The target was a NIF system FeS cluster assembly NifU C-terminal domain-containing protein from Candidatus Babeliales, possibly a single domain of it. Its site was a largely helical surface bearing exposed aromatic side chains, bordered by strand and loop residues.

Target sequence: MGLVDNNQLLVQVRQELEQMQPYVQSHGGEIELVCVKDYNVVIRLKGACDTCPLSFYTVTFGLEQRLQKTINPAIRIIVED

The starting binder was an antibody Fv: VH: QVQLQESGPGLVKPSETLSVTCTVSGGSISSRDYFWGWIRQPPGKGLEWIGSILAGEKPKYNPSLKSRVTISVDTSKNQFSLKLSSVTAADTAVYYCARMGVKDEDDGIPILIPVFDHWGQGTLVTVSS VL: DIQMTQSPSTLSASVGDSVTITCRASQSISNNLAWYQQKPGKAPKLLIYKASTLHSGVPSRFSGSGSGTEFTLTISSLQPDDFATYYCQQYYSWPATFGQGTKLEIK

Modelled complex:
Amino acid sequence: MGLVDNNQLLVQVRQELEQMQPYVQSHGGEIELVCVKDYNVVIRLKGACDTCPLSFYTVTFGLEQRLQKTINPAIRIIVED
Amino acid sequence: QVQLQESGPGLVKPSETLSVTCTVSGGSISSRDYFWGWIRQPPGKGLEWIGSILAGEKPKYNPSLKSRVTISVDTSKNQFSLKLSSVTAADTAVYYCARMGVKDEDDGIPILIPVFDHWGQGTLVTVSS
Amino acid sequence: DIQMTQSPSTLSASVGDSVTITCRASQSISNNLAWYQQKPGKAPKLLIYKASTLHSGVPSRFSGSGSGTEFTLTISSLQPDDFATYYCQQYYSWPATFGQGTKLEIK
Repeated sequence: MGLVDNNQLLVQVRQELEQMQPYVQSHGGEIELVCVKDYNVVIRLKGACDTCPLSFYTVTFGLEQRLQKTINPAIRIIVED
Repeated sequence: QVQLQESGPGLVKPSETLSVTCTVSGGSISSRDYFWGWIRQPPGKGLEWIGSILAGEKPKYNPSLKSRVTISVDTSKNQFSLKLSSVTAADTAVYYCARMGVKDEDDGIPILIPVFDHWGQGTLVTVSS
Repeated sequence: DIQMTQSPSTLSASVGDSVTITCRASQSISNNLAWYQQKPGKAPKLLIYKASTLHSGVPSRFSGSGSGTEFTLTISSLQPDDFATYYCQQYYSWPATFGQGTKLEIK
């Protein structure tokens, strides 16, 4: 339950993700946006992101914090296998 | 001013489970701002990372210990705990809890540097018959 | 796992000296390297991260350098408080691993 405009949220999340990609890619990883459901932003990590602590922490800390500040504080990052 | 303090039995018999609890004050472990970790140091030897946990996520464990280690969180007490099963004399060590993370930015992007900036005082756990 | 090897294992020096401790990684870790100081009976204290960034409150006589596989910690104008054991730590790949330590002793 909850009123979520998934199309608008998806556009905003995609824009913020594109700003993060160069940083993650410089560490050998890649973030793939899978979907946005309610305020859960589902992503897939590729390359070195599974084994690189910095890339993992950037996704868990940096992206989530950025999305919460710029879009909506209810956003949570969910990492899909 | 975050502070961490380890507590638990200082003596454990071989084959039993070692248990240490870290109490955090001056900060919340339910926050997703920092990770919380366990590091151990056998007497006179170096440091070994055991594992780390972020509230709401699965712990990350050192593969060398993964089959025997469990890290858990009790948010109501602001504590996180370590259990290490089937111990031997090789598990005798000072056990430290620590906060993992230094906040930083890279080109405007918030990042968390995964280093241990606040440590508990450590507690010696001896495995002895 | 990434192995971190420190040299020397023990170093003797006098107050006022400059010393350098080396840490080598078994593979490139870029600048994902931290240094810690530990005194007997105490927990380690973070000195440097990102190979060369001083942590808050660390005196400027400590400096770090290096990238890739070779890293150094330099302590200029040694003070009595600096005699301790120093550890490097990589955070490039899980599991996080530490060097075996370098003990800095008073000559």

Binder residues carry the prefix H: (heavy chain) or L: (light chain) and are numbered sequentially along each chain; unprefixed residues belong to the target. All structures were computed, and each outcome reflects a predicted interface rather than a measured affinity.

In the starting model, CDR-H3 lay against Tyr23, Pro53, Leu54, Tyr57 and Phe61. CDR-H1 reached Tyr57, Glu64 and Gln65, CDR-H2 met Phe56, and L:Trp94 of CDR-L3 rested on Thr51, Pro53 and Tyr57. Each variant was built on the running best, initially this design, and compared with it.

Substitution of H:proline 110 to alanine in CDR-H3 was predicted to be neutral. The proline had only grazed Phe61 and Gly62, whereas the alanine packed against Phe61. Either small nonpolar residue apparently sufficed, and the running best was unchanged.

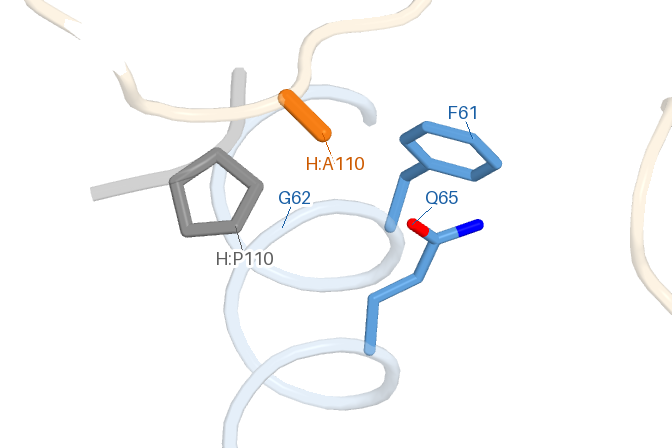
H:proline 110 to alanine near Phe61, Gly62 and Gln65, with the old side chain gray, the new one orange and target residues blue. In every panel, a dashed line is a polar contact in that particular model; only those that persist from model to model count as bonds in the text.

Combining H:arginine 32 to proline with L:serine 93 to aspartate gave a much poorer predicted binder, which could not be placed reliably. H:Arg32, in CDR-H1, had formed a salt bridge with Glu64 that proline cannot make, while L:Ser93 had merely brushed Thr51 and Pro53. The lost charge pair was a plausible but unisolated cause.

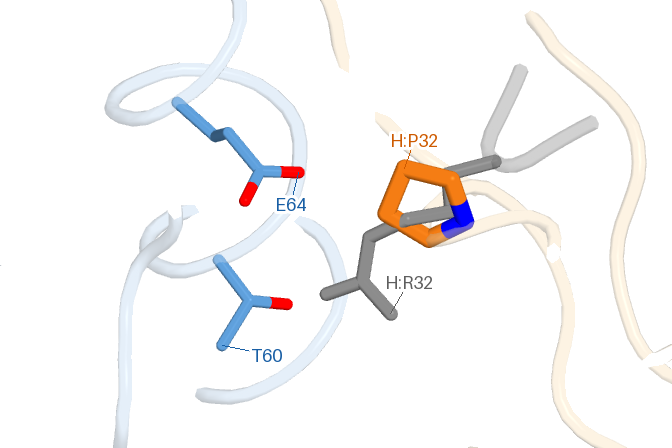
H:arginine 32 to proline, shown with Thr60 and Glu64.

Together, H:aspartate 33 to histidine, H:leucine 54 to valine and H:proline 114 to alanine were predicted to be deleterious, and the model yielded no dependable pose. H:Asp33 had hydrogen-bonded to Gln65, H:Leu54 had made no consistent contact, and H:Pro114 had nestled against Pro53, Leu54 and Tyr57. Removing the proline ring may have cost both nonpolar contact and CDR-H3 rigidity, although the individual effects were unresolved.

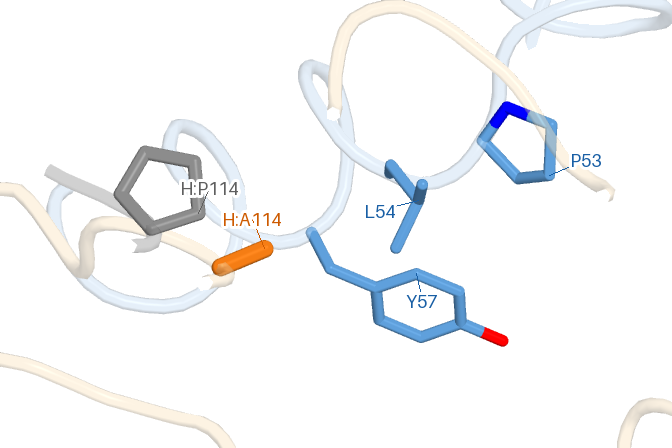
H:proline 114 to alanine beside Pro53, Leu54 and Tyr57.

Changing H:glutamate 57 to leucine in CDR-H2 was predicted to be beneficial. The glutamate had scarcely reached Ile77, whereas leucine packed against the strand residues Ile78 and Val79, and H:Leu112 gained a backbone hydrogen bond to Thr58. An aliphatic side chain probably suited this hydrophobic strand better than a carboxylate, which is costly to desolvate. This variant became the running best.

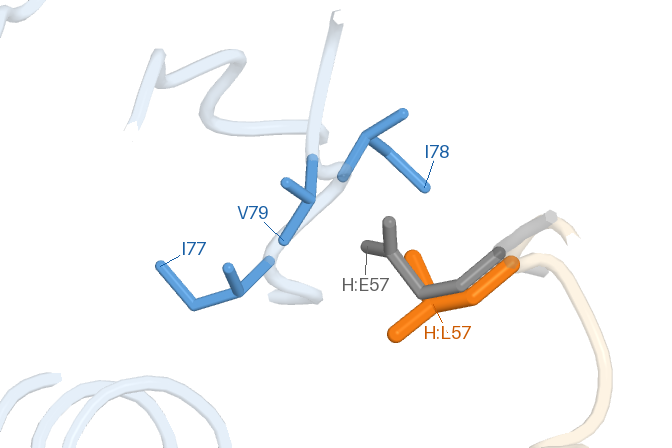
H:glutamate 57 to leucine near Ile77, Ile78 and Val79, with the earlier binder superimposed on the new pose.

The variant carrying L:serine 93 to threonine was neither a better nor a poorer predicted binder. Both residues made only glancing contact with Thr51 and Pro53, so the added methyl group seemed to find little to engage. It was not retained.

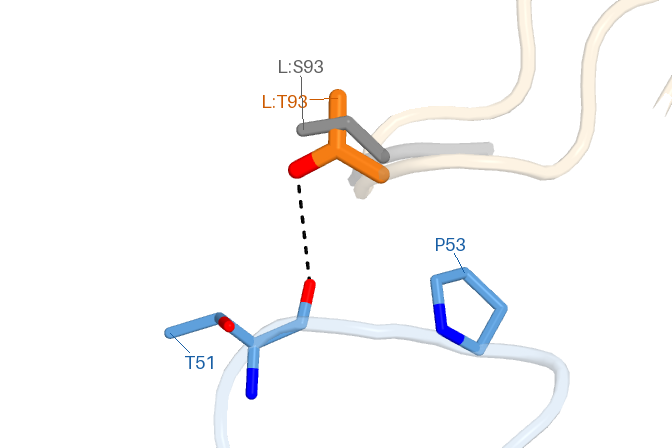
L:serine 93 to threonine, shown with Thr51 and Pro53.

Substitution of H:lysine 58 to leucine produced a poorer predicted binder. In the running best, this CDR-H2 lysine formed a salt bridge with the loop residue Asp81, which leucine hardly contacted. Hydrophobicity had helped at the neighboring position, but this one faced an acid and appeared to need positive charge.

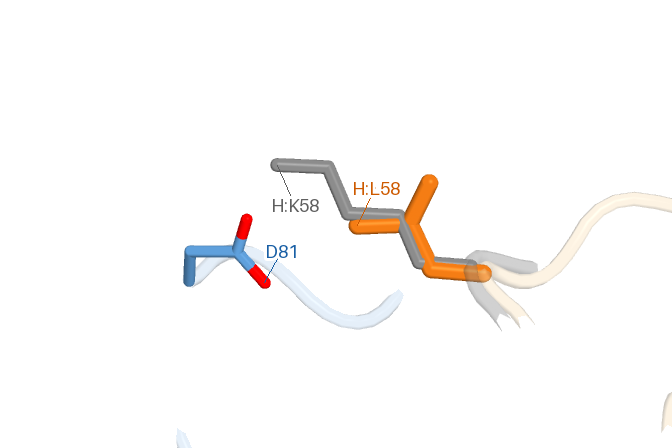
H:lysine 58 to leucine opposite Asp81.

The pairing of H:arginine 32 to tyrosine and L:tryptophan 94 to threonine was predicted to be strongly deleterious, leaving the binding mode uncertain. In the running best, H:Arg32 paired with Glu64, hydrogen-bonded to the Ile77 backbone and lay against Arg76 despite their like charges. L:Trp94 covered Thr51, Cys52, Pro53, Phe56 and Tyr57. Tyrosine lacks the charge and threonine the broad ring, so either loss could have been responsible.

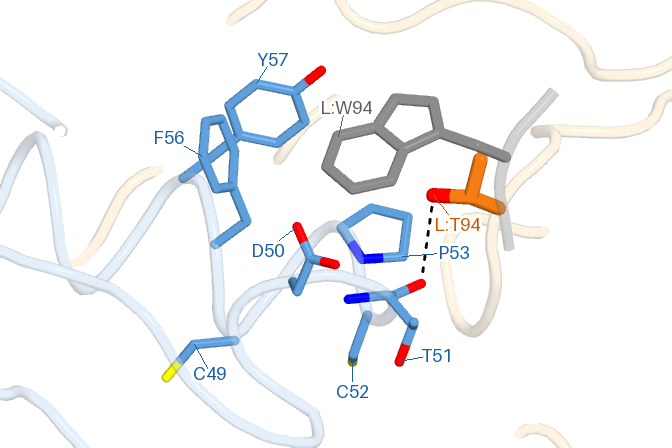
L:tryptophan 94 to threonine, shown with Cys49 through Pro53, Phe56 and Tyr57.

A variant with H:serine 52 to leucine, H:leucine 57 to isoleucine and L:tyrosine 92 to arginine was a poorer predicted binder. H:Leu52, like the serine, only skimmed Tyr57, and L:Arg92 packed on Cys52, which the tyrosine had grazed. H:Ile57 lost the contacts with Ile78 and Val79, suggesting that side-chain branching mattered there, although this was not tested alone. H:Leu112 also lost its hold on Tyr57 and Thr58.

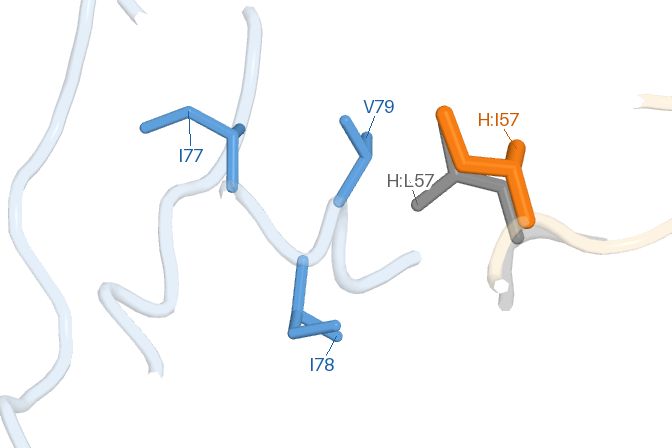
H:leucine 57 to isoleucine near Ile77, Ile78 and Val79.

On its own, H:serine 52 to lysine in CDR-H2 was predicted to be deleterious. Lysine packed against Tyr57 more fully than serine had, and H:Asp33 regained its hydrogen bond to Gln65. However, H:Leu57 parted from Ile78, H:Leu112 from Tyr57 and H:Pro114 from Leu54. The larger residue may have displaced the surrounding interface.

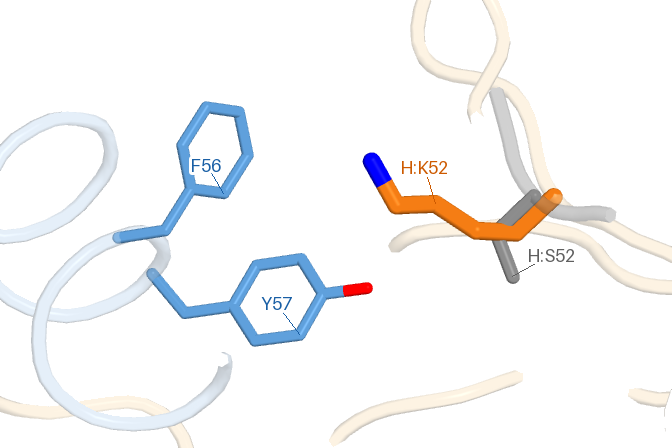
H:serine 52 to lysine beside Phe56 and Tyr57.

Introducing H:arginine 32 to tryptophan with H:isoleucine 111 to histidine gave a far poorer predicted binder with no trustworthy pose. Tryptophan could not supply the charge pairing with Glu64, and histidine put a polar ring where isoleucine had rested on Thr58. Their contributions could not be separated.

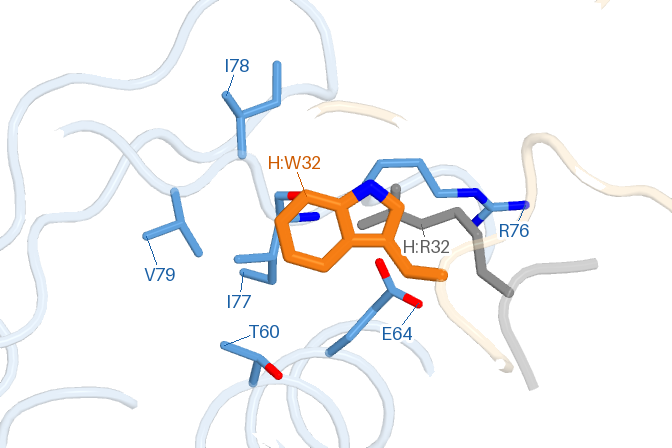
H:arginine 32 to tryptophan, shown with Thr60, Glu64 and Arg76 through Val79.

The CDR-H1 substitutions H:arginine 32 to lysine and H:phenylalanine 35 to leucine were jointly predicted to be deleterious. Lysine preserved the Glu64 salt bridge and the hydrogen bond to Ile77 but no longer lay on Arg76, and leucine still contacted Tyr57. Despite gains elsewhere, H:Leu57 lost Ile78, and H:Leu112 lost Thr58 and Phe61. Retaining charge and hydrophobicity was thus insufficient, perhaps because the flat guanidinium group or the aromatic ring fitted better.

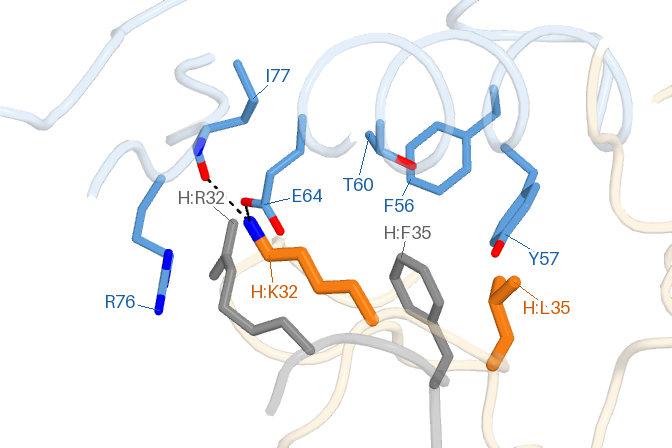
H:arginine 32 to lysine and H:phenylalanine 35 to leucine, shown with Phe56, Tyr57, Thr60, Glu64, Arg76 and Ile77.

When H:arginine 32 to lysine was combined with H:serine 52 to histidine and H:aspartate 106 to serine, the result was predicted to be strongly deleterious, and no reliable complex emerged. H:Asp106 had packed against and hydrogen-bonded to Tyr23, which the shorter serine might not reach, and histidine added bulk near Tyr57. Because H:Lys32 had supported a pose in the preceding variant, the other substitutions probably contributed.

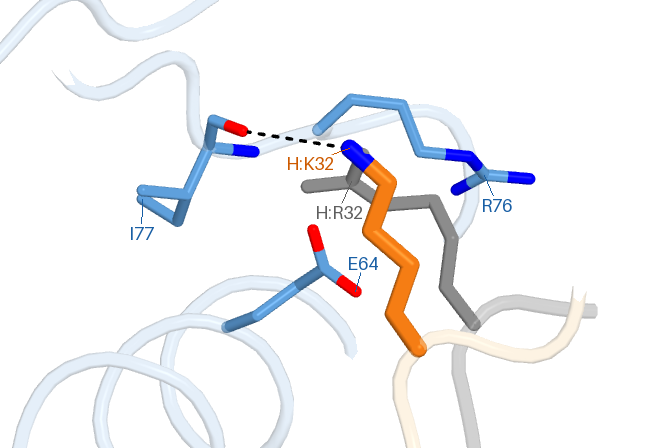
H:arginine 32 to lysine near Glu64, Arg76 and Ile77.

Shortening H:lysine 60 to serine in CDR-H2 yielded a poorer predicted binder. The lysine had lain against Phe56, whereas serine only brushed Tyr57, and contacts from H:Leu112, H:Pro114 and L:Trp94 were also lost. A long side chain, whose methylenes can cover an aromatic ring, appeared useful here.

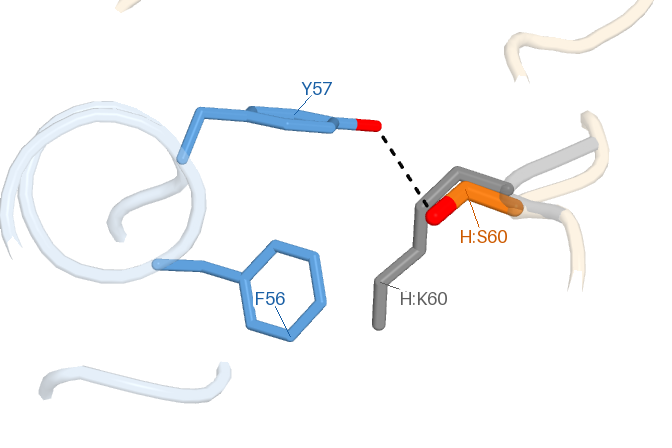
H:lysine 60 to serine beside Phe56 and Tyr57.

The combination of H:methionine 100 to aspartate and L:tyrosine 92 to asparagine was predicted to be strongly beneficial. H:Asp100, in CDR-H3, kept the methionine's packing on Tyr57 and added a hydrogen bond to it, while L:Asn92 remained as marginal to Thr51, Cys52 and Pro53 as the tyrosine. H:Leu57 gained Phe56, and H:Leu112 lost its bond to Thr58. A carboxylate suits a tyrosine hydroxyl, which offered a likely explanation, but neither substitution was tested alone. Both entered the running best.

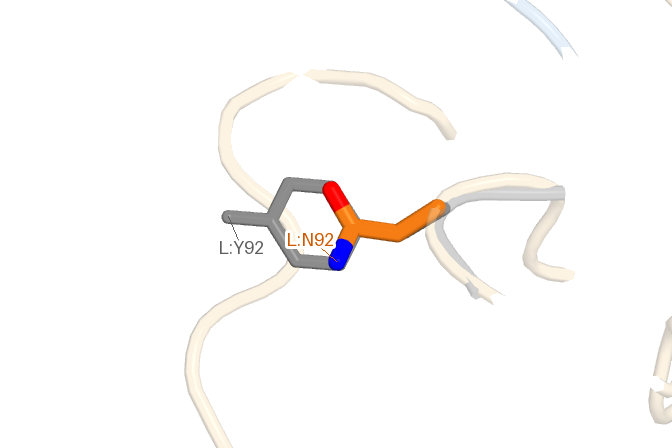
L:tyrosine 92 to asparagine, with no target residue near enough to be drawn.

Adding H:glutamate 105 to isoleucine, H:isoleucine 111 to arginine and L:alanine 96 to glutamine gave a better predicted binder. Position H:105 had no persistent target contact before or after, and H:Arg111 packed on Thr58 as isoleucine had. L:Gln96 reached Pro53, which alanine had not. H:Pro110 gained packing on Phe61 and L:Trp94 a hydrogen bond to the Asp50 backbone, while H:Leu57 left Phe56. Fuller coverage around Pro53 may have helped, though no single substitution could be credited. All three were carried forward.

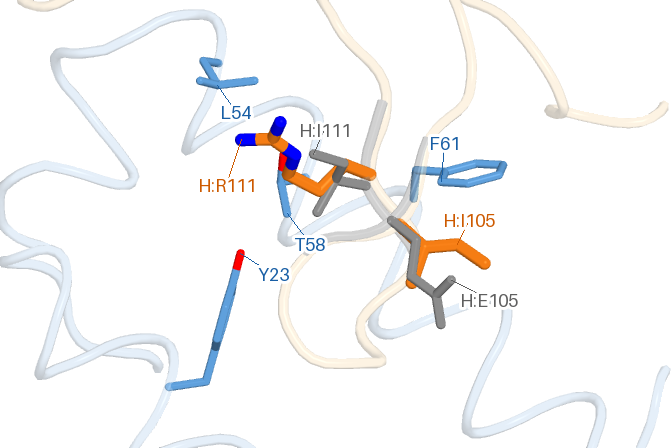
H:isoleucine 111 to arginine and H:glutamate 105 to isoleucine, shown with Tyr23, Leu54, Thr58 and Phe61.

A variant bearing H:serine 52 to tyrosine and L:asparagine 92 to histidine was a much poorer predicted binder. L:His92 stayed peripheral. H:Tyr52 packed on Phe56 and Tyr57, but H:Lys60 lost Phe56 and H:Leu57 lost Thr60. This resembled the displacement seen with H:Lys52 and again suggested crowding, although the histidine could have contributed.

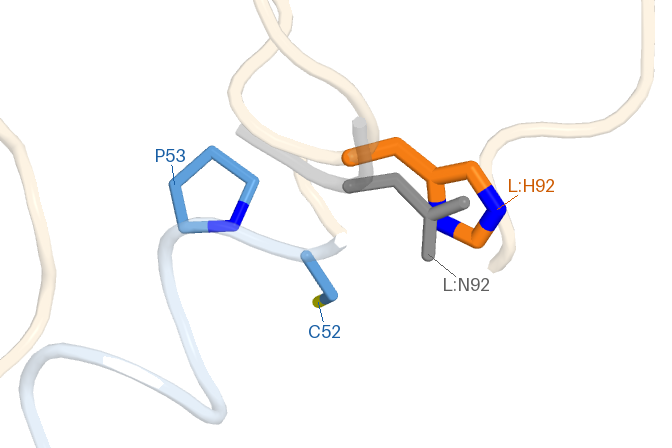
L:asparagine 92 to histidine near Cys52 and Pro53.

Substitution of H:arginine 32 to glutamine alone was predicted to be strongly deleterious. The Glu64 salt bridge and the Ile77 hydrogen bond disappeared, leaving faint contact with Phe61, Glu64 and Arg76. A hydrogen bond from H:Asp33 to Gln65 did not compensate. Arginine's charge and reach evidently outweighed any repulsion from Arg76.

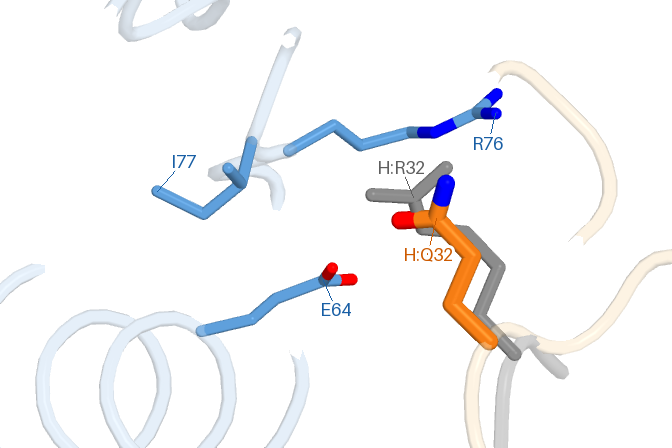
H:arginine 32 to glutamine near Glu64, Arg76 and Ile77.

The overall best design carried H:Leu57, H:Asp100, H:Ile105, H:Arg111, L:Asn92 and L:Gln96. It was a far better predicted binder than the starting Fv, and its interface was modelled with confidence.

Final sequence: VH: QVQLQESGPGLVKPSETLSVTCTVSGGSISSRDYFWGWIRQPPGKGLEWIGSILAGLKPKYNPSLKSRVTISVDTSKNQFSLKLSSVTAADTAVYYCARDGVKDIDDGIPRLIPVFDHWGQGTLVTVSS VL: DIQMTQSPSTLSASVGDSVTITCRASQSISNNLAWYQQKPGKAPKLLIYKASTLHSGVPSRFSGSGSGTEFTLTISSLQPDDFATYYCQQYNSWPQTFGQGTKLEIK

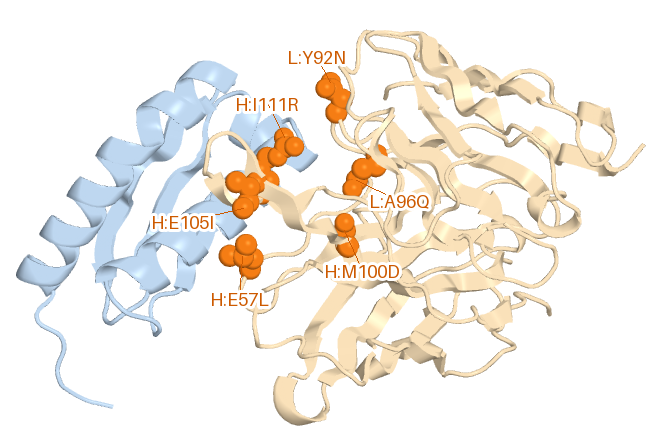
The final complex, with the target pale blue, the binder pale orange and side chains that differ from the start as orange spheres.

Overall, the predictions favored a binder that enclosed Tyr57 and its helical neighbors with aromatic and nonpolar groups, supplied by H:Phe35, H:Leu112, H:Pro114 and L:Trp94, with H:Asp100 as a hydrogen-bond partner. H:Asp106 and H:Ile109 engaged Tyr23, and H:Lys103 and H:Pro110 covered Phe61, although these were supported mainly by their modelled contacts. Single substitutions gave the clearest preferences: arginine at H:32 for Glu64 and the Ile77 backbone, leucine at H:57 for Ile78 and Val79, a positive charge at H:58 for Asp81, and a long side chain at H:60 for Phe56. Conservative changes were tolerated at H:110 and L:93. The predictions disfavored removing either salt bridge, shortening H:60 and enlarging H:Ser52, where any contact gained came with losses elsewhere.